Nanobody edits against flagellar assembly factor FliW

The target was FliW from Bacillales, a protein involved in flagellar assembly.

Target sequence: MNLQTKFHGEVEINEERVIHFNTGIPGFIDEKKFCILPIEETPLFVLQSVKSAETAFILTEPFSFFTDYEFDLPEEVTETLSISSDKDVAVFAILTVQEPFEKTTANLQAPVVINQKEKQGKQVILNGTSYTTKHPLITKEGK

Starting nanobody: QVQLQESGGGLVQAGGSLRLSCAASGNISSDAYMGWYRQAPGKEREFVAAIVLGTATFYADSVKGRFTISRDNAKNTVYLQMNSLKPEDTAVYYCASGNRKYWGQGTQVTVSS

Modelled complex:
Amino acid sequence: MNLQTKFHGEVEINEERVIHFNTGIPGFIDEKKFCILPIEETPLFVLQSVKSAETAFILTEPFSFFTDYEFDLPEEVTETLSISSDKDVAVFAILTVQEPFEKTTANLQAPVVINQKEKQGKQVILNGTSYTTKHPLITKEGK
Amino acid sequence: QVQLQESGGGLVQAGGSLRLSCAASGNISSDAYMGWYRQAPGKEREFVAAIVLGTATFYADSVKGRFTISRDNAKNTVYLQMNSLKPEDTAVYYCASGNRKYWGQGTQVTVSS
């Protein structure tokens, strides 16, 4: 299928790459279908709406930047996403991109969780953790 | 639809500097992917540097700290400042846009010892 995208122009994707967000994303409840497009040569991805080119979120894999990041999925979420194995789960954090890029933050409180086998996703709000919506992505150690 | 033209290549001694330019024409968004790749004789084309999302810069490990990518949105031009050049940087340097959809013809950089 041909897709109009915010950052990749017009792209051809396999329909099997479409991920279903059956309840949408908070603030975008009518957006039910997305795909994840890599930004080549970077650790960044775009969660791109199939319906609307202007609706896109910048993602990263948070474990590469936050090595202690961990959480338990609520059982309701594992049931909603039909998760039967941890190996089928992909986790992304939505970024708030800043200028300069070094000021960019990651939303660790509300990860995007995807069942890669069933092609279902949800933005999950974590309760009972110390994670916030604005964790600095890049931390420089002084010397 | 998009045309890319590299310039600024040439012969330079090791330790020297060059600045490459990539002028883009056609419909290019200010936050579009713009990148530099290089290909040495007998080798595969490899990534050098990219500027994405209007502001984020990324570099291959082999050039990090020596090369700087920058962008002038008013001129639709991307630059690669190459400092502390080494003989292993000798290659044809290519500009790319559209997440590697569009390519320039390349400019030769030769670093002599």

The site consisted mostly of the target's loops, around residues 5–10, 38–44 and 97–101, along with I58 on a strand. Numbering runs sequentially along each chain and follows no antibody scheme. All structures and binding effects described here were predicted by computation, and none was measured. Each candidate was compared with the parent sequence, the best design up to that point. Edited residues are the binder's, and target residues are identified as such.

Candidate 1 was V52I+N99S. In CDR2, V52 had packed against target I39 and T42. In CDR3, N99 had rested on target H8 and E40 and hydrogen-bonded to the E40 backbone. Predicted binding was greatly reduced. No reliable complex emerged, so the loss could not be traced to either edit, although a shorter serine might not reach that backbone.

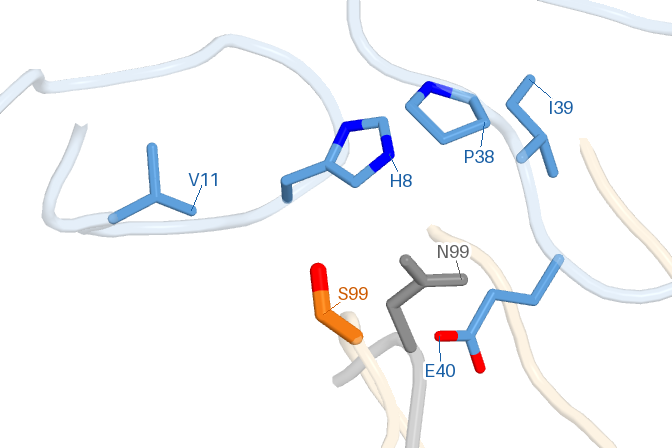
N99S near target H8, P38, I39 and E40, with the old side chain gray, the new one orange and target residues blue. The close-ups each come from a single predicted structure, whose polar contacts are dashed; the text follows the consensus of the predictions, so the two can differ.

Candidate 2, T55R+N99D, replaced the CDR2 threonine touching target F101 and the asparagine bonded to the backbone of target E40. This was expected to reduce affinity. R55 lay against target E99 instead. D99 kept its packing but lost the hydrogen bond and put a negative charge beside target E40, a plausible source of repulsion.

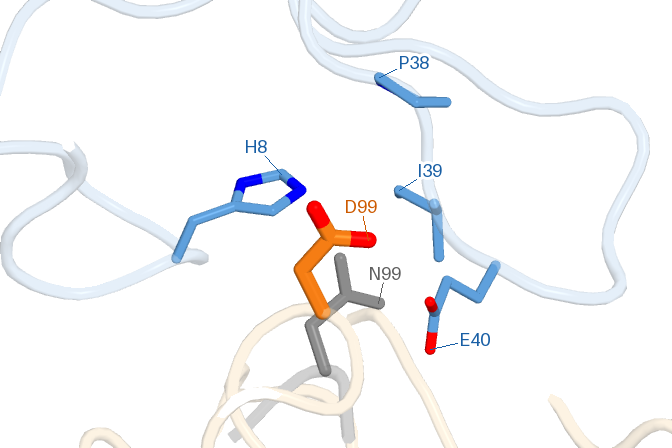
N99D beside target H8, P38, I39 and E40.

Candidate 3 carried V52I+A56M+N99A. V52 had contacted target I39 and T42, A56 target F101, and N99 target H8 and E40. The combination was computed to be strongly unfavorable, and its placement was uncertain. Alanine offers no side-chain hydrogen bond, but crowding by the two larger residues was also possible.

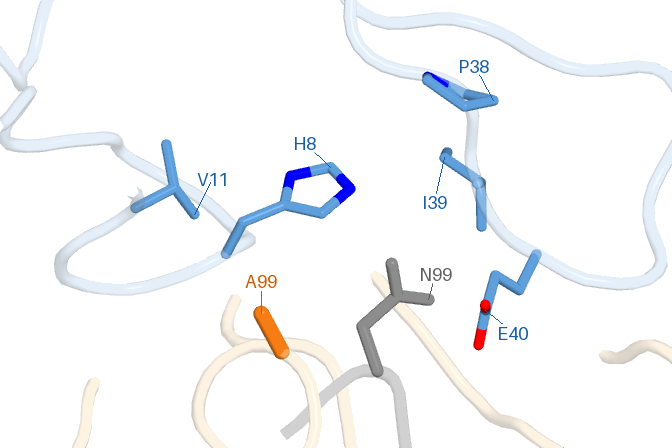
N99A with target H8, V11 and P38 to E40.

Candidate 4 was Y33I+T55F. Y33 in CDR1 had only grazed target I39, E40 and E41, while T55 had touched target F101. Predicted binding was improved, and this became the parent sequence. I33 packed against target F7, H8 and I39, and F55 spread across target V97, Q98, E99 and F101. Binder L53 traded target I39 for V97, and V52 lost target T42. Broader nonpolar packing probably explained the gain, though neither edit was tested alone.

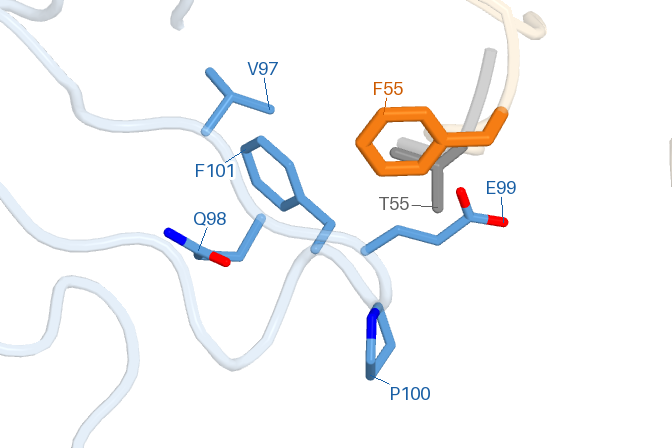
T55F alongside target residues V97 to F101.

Candidate 5 combined F58I+G98R+N99R. F58 in CDR2 had covered target T42, P43, L44 and F101, and G98 in CDR3 had brushed target H8. N99 had bonded to the backbone of target P38 and E40. The edits were expected to hurt badly. Without a dependable pose the cause stayed open, with loss of the aromatic ring and crowding by two arginines both plausible.

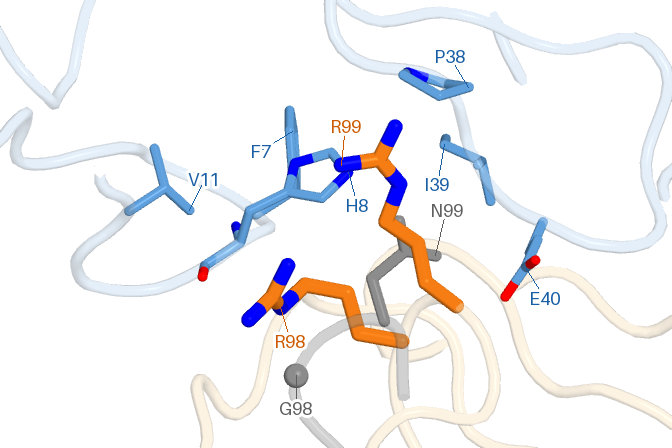
G98R and N99R near target F7, H8 and P38 to E40.

Candidate 6, V52I+L53P+G98I, altered V52 on target I39, L53 on target F7, I58 and V97, and G98 at the edge of target H8. It was expected to reduce affinity sharply. The binder shifted, both new isoleucines made only marginal contact, and P53 retained just target F7. Framework Y37 also lost its hydrogen bond to target E41. Proline may have distorted CDR2 while covering less of the nonpolar patch.

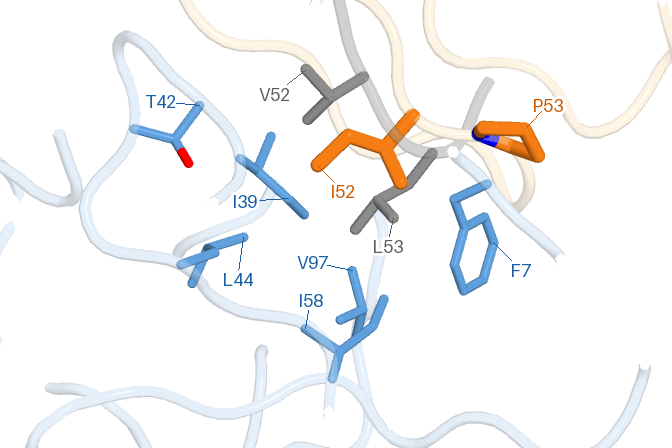
L53P and V52I among target F7, I39, L44, I58 and V97.

Candidate 7 was I33L+F58Y. I33 had sat on target F7, H8 and I39, and F58 on target T42 to L44 and F101. Predicted binding fell steeply. The nanobody adopted a different pose, with L33 on target P38 and F45, and Y58 hydrogen-bonded to target R17 and the I36 backbone. The original fit may have been sensitive to even a moved branch or an added hydroxyl.

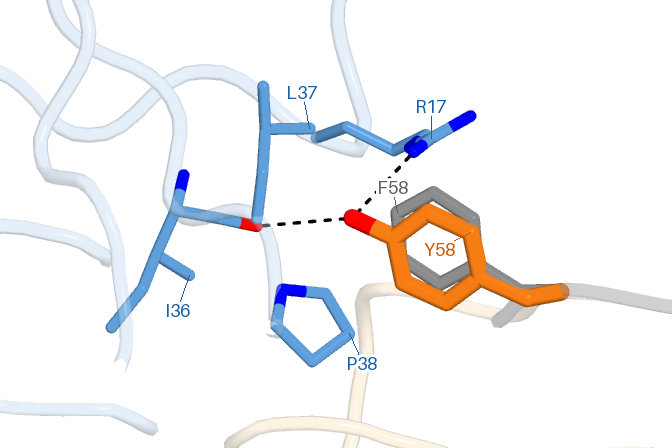
F58Y with target R17, I36, L37 and P38, shown with the two binders superposed.

Candidate 8, V52I+F55R, changed the valine against target I39 and the ring spanning target V97 to E99 and F101. The pair was computed to be unfavorable. I52 kept the same partner, while R55 touched target E99 and bonded to the V97 backbone. Binder Y37 lost target E41, and L53 lost target I58. The new hydrogen bond apparently did not repay the lost contacts.

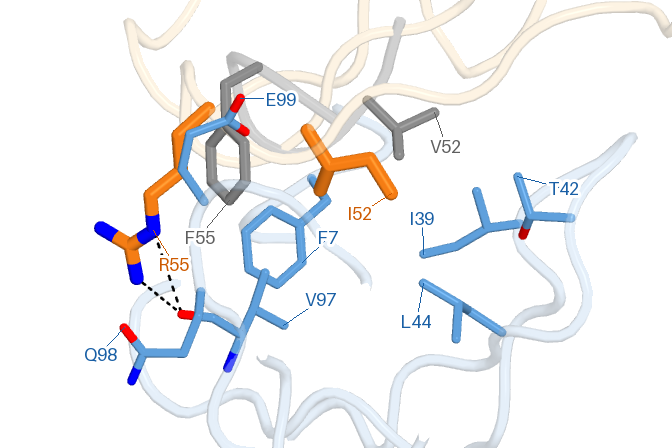
F55R and V52I with target I39, L44 and V97 to E99.

Candidate 9 introduced S29W+A32F+R100N. In CDR1, S29 had skimmed target K6 and A32 target F7, while R100 in CDR3 had formed salt bridges with target E40 and E41. The set was expected to enhance affinity and became the parent sequence. F32 packed on target F7, which binder D31 no longer did. W29 found no stable partner, and N100 scarcely reached target E40. Aromatic packing by F32 was the likeliest benefit, and the salt bridges seemed dispensable here.

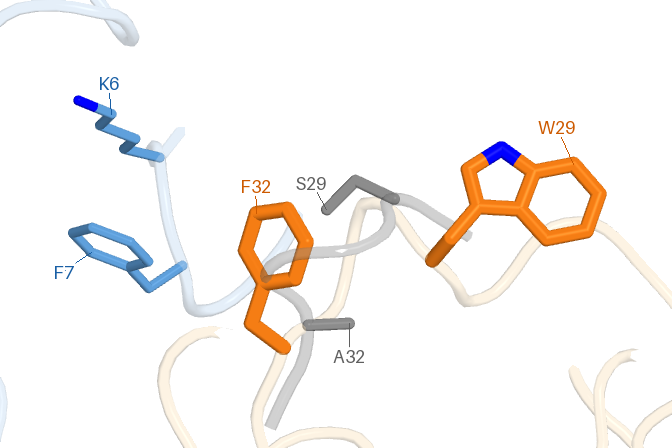
S29W and A32F near target K6 and F7.

Candidate 10 was I33Y+F55V, replacing the isoleucine on target F7, H8 and I39 and the phenylalanine across target V97 to E99 and F101. Predicted binding was reduced. Y33 contacted target I39 and E40, and V55 reached only target E99. Binder F32 picked up target H8 and I39, but this probably could not offset the smaller footprint at position 55.

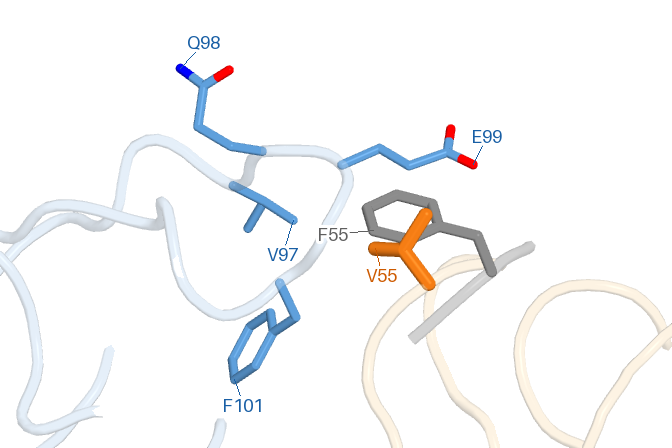
F55V beside target V97, Q98, E99 and F101.

Candidate 11 carried D31T+F55Y. D31 had no lasting contact, whereas F55 had lain along target V97 to E99 and F101. These edits were expected to hurt considerably. T31 also lacked a partner. Y55 kept most of the packing and bonded to the backbone of target V97, but lost F101, and binder Y37 lost its hydrogen bond to target E41. These modest changes did not fully explain so large a drop.

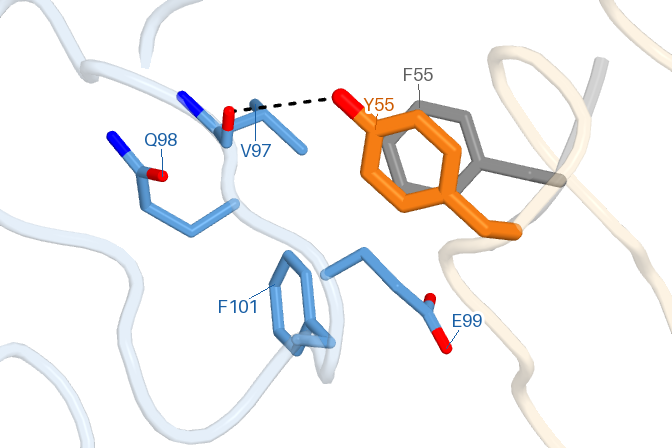
F55Y next to target V97, Q98, E99 and F101.

Candidate 12, S30L+L53R, changed a CDR1 serine with no steady contact and the leucine nestled among target F7, I58 and V97. It was computed to be highly unfavorable, and no trustworthy pose was found. Placing a charge among those nonpolar side chains was the likelier problem.

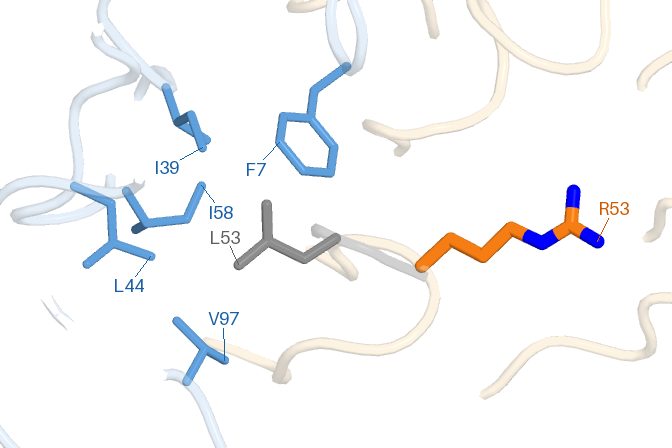
L53R overlaid on the parent complex, with target F7, I39, L44, I58 and V97.

Candidate 13 was I33Y+A56Y. I33 had packed on target F7, H8 and I39, and A56 on target F101. Predicted binding was much reduced, with no well-defined complex. Tyrosine had not packed on target F7 or H8 from position 33 in earlier models, and position 56 may have lacked room for a ring.

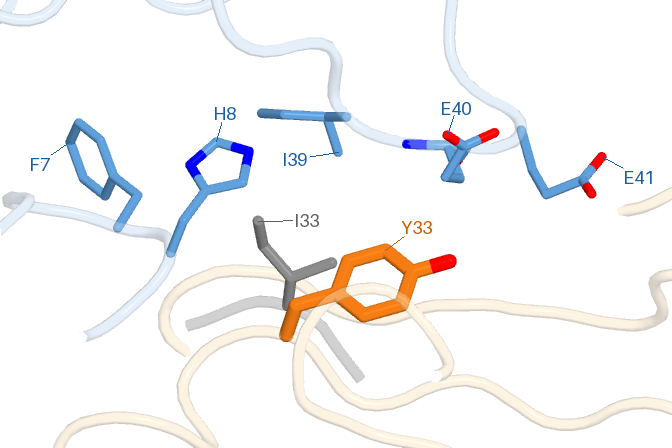
I33Y overlaid on the parent complex, with target F7, H8 and I39 to E41.

Candidate 14, W29S+G98N, edited two residues that lacked steady target contact. It was expected to help, and became the parent sequence. The restored S29 stayed unengaged, N98 lightly touched target H8 and G9, and binder S30 showed a backbone hydrogen bond with target G9. The edited side chains explained little, though the loops may have settled better. The result suggested that W29 had not driven the gain in candidate 9.

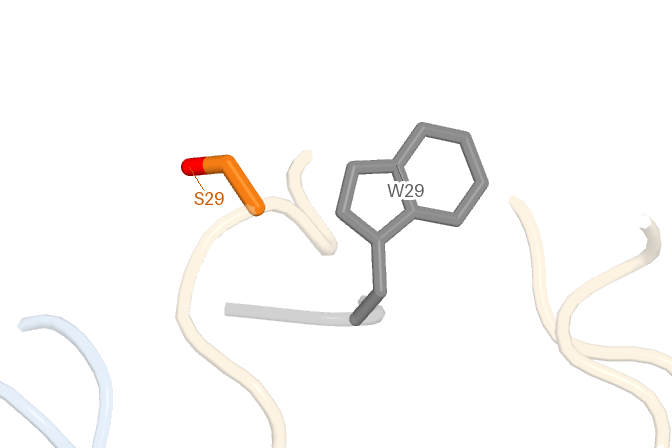
W29S in the superposed binders, with no target residue near enough to draw.

Candidate 15 combined S30T+A56F+N99S. S30 had made the backbone bond with target G9, A56 had touched target F101, and N99 had bonded to the backbone of target P38 and E40. Affinity was expected to drop markedly, and the pose was unresolved. Enlarging residue 56 and replacing N99 had each accompanied earlier losses, so either could have contributed.

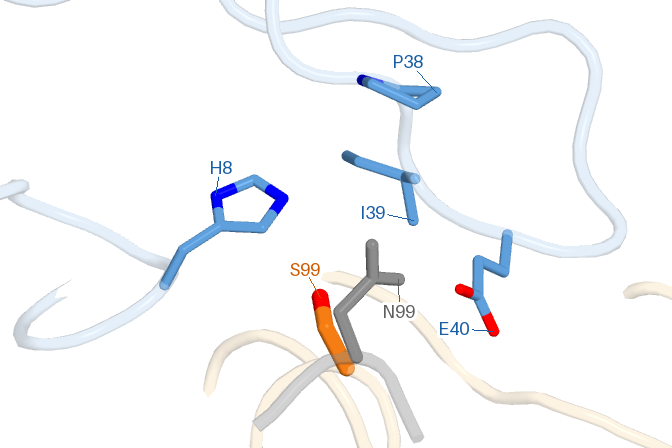
N99S near target H8, P38, I39 and E40.

Candidate 16 was D31G+V52K+N99Q. D31 had grazed target F7, V52 had packed on target I39, and N99 had held the backbone of target P38 and E40. The edits were computed to be very unfavorable and gave no credible placement. Lysine probably suited the nonpolar contact poorly, and glutamine may have carried its amide too far.

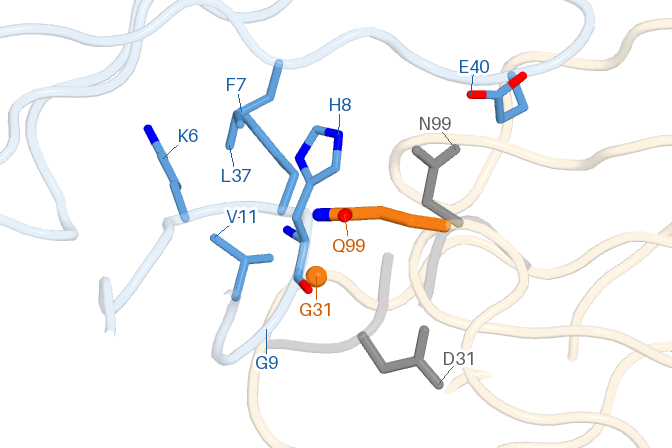
N99Q and D31G overlaid on the parent complex, with target K6 to G9, L37 and E40.

Candidate 17 carried L53S+F58Q+N98T. L53 had packed on target F7, I58 and V97, F58 on target T42 to L44 and F101, and N98 faintly on target H8 and G9. Predicted binding was severely reduced, and no pose was convincing. Making two hydrophobic anchors polar was the probable cause.

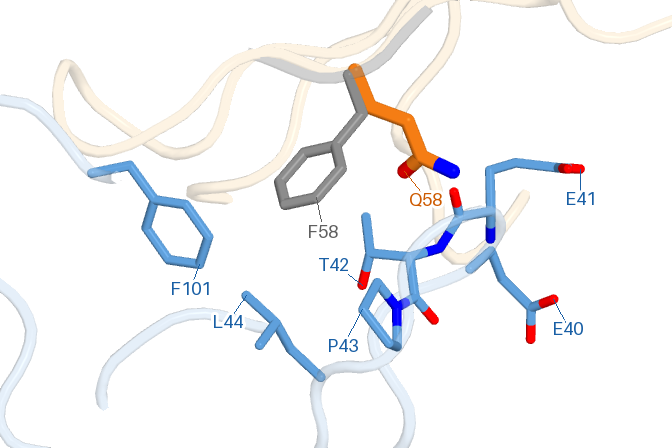
F58Q overlaid on the parent complex, with target E40 to L44 and F101.

The best design overall was candidate 14, which differed from the start by A32F+Y33I+T55F+G98N+R100N. Its predicted binding was greatly improved over the starting nanobody, and its interface was modelled with confidence.

Final sequence: QVQLQESGGGLVQAGGSLRLSCAASGNISSDFIMGWYRQAPGKEREFVAAIVLGFATFYADSVKGRFTISRDNAKNTVYLQMNSLKPEDTAVYYCASNNNKYWGQGTQVTVSS

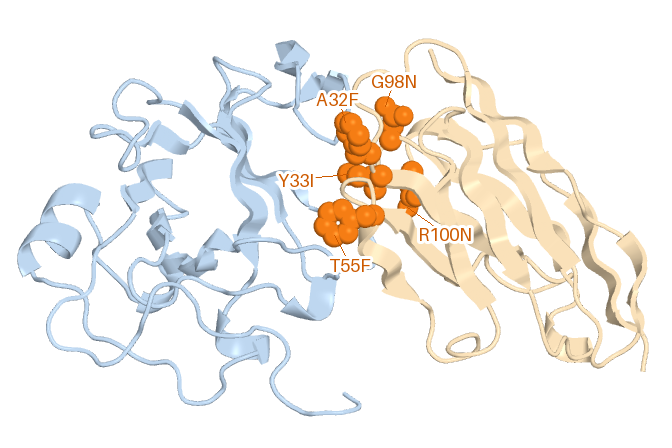
The final complex, with the target pale blue, the binder pale orange and side chains that differ from the start as orange spheres.

The predictions favored a binder that covered this target's nonpolar surfaces with closely fitted side chains. Binder F32, I33, V52 and L53 carried the patch around target F7, I39, I58 and V97. Phenylalanine suited position 55, along target V97 to E99, and position 58, over target T42 to L44 and F101, with a small alanine at 56. The preferred polar contacts were uncharged N99 bonding to the backbone of target P38 and E40, and Y37 bonding to target E41, with F47 packed alongside. Backbone bonds from binder S30, F32 and K101 to target G9, F7 and E10 completed the interface, and salt bridges from position 100 were not required.

The predictions argued against charged or polar residues at 52, 53, 55 and 58, bulk at 56, and any tested replacement of N99. Even the conservative V52I, I33L, F55Y and F58Y appeared only in candidates with weaker predicted binding. Because every candidate combined edits, these preferences remain inferences from recurring patterns and modelled contacts.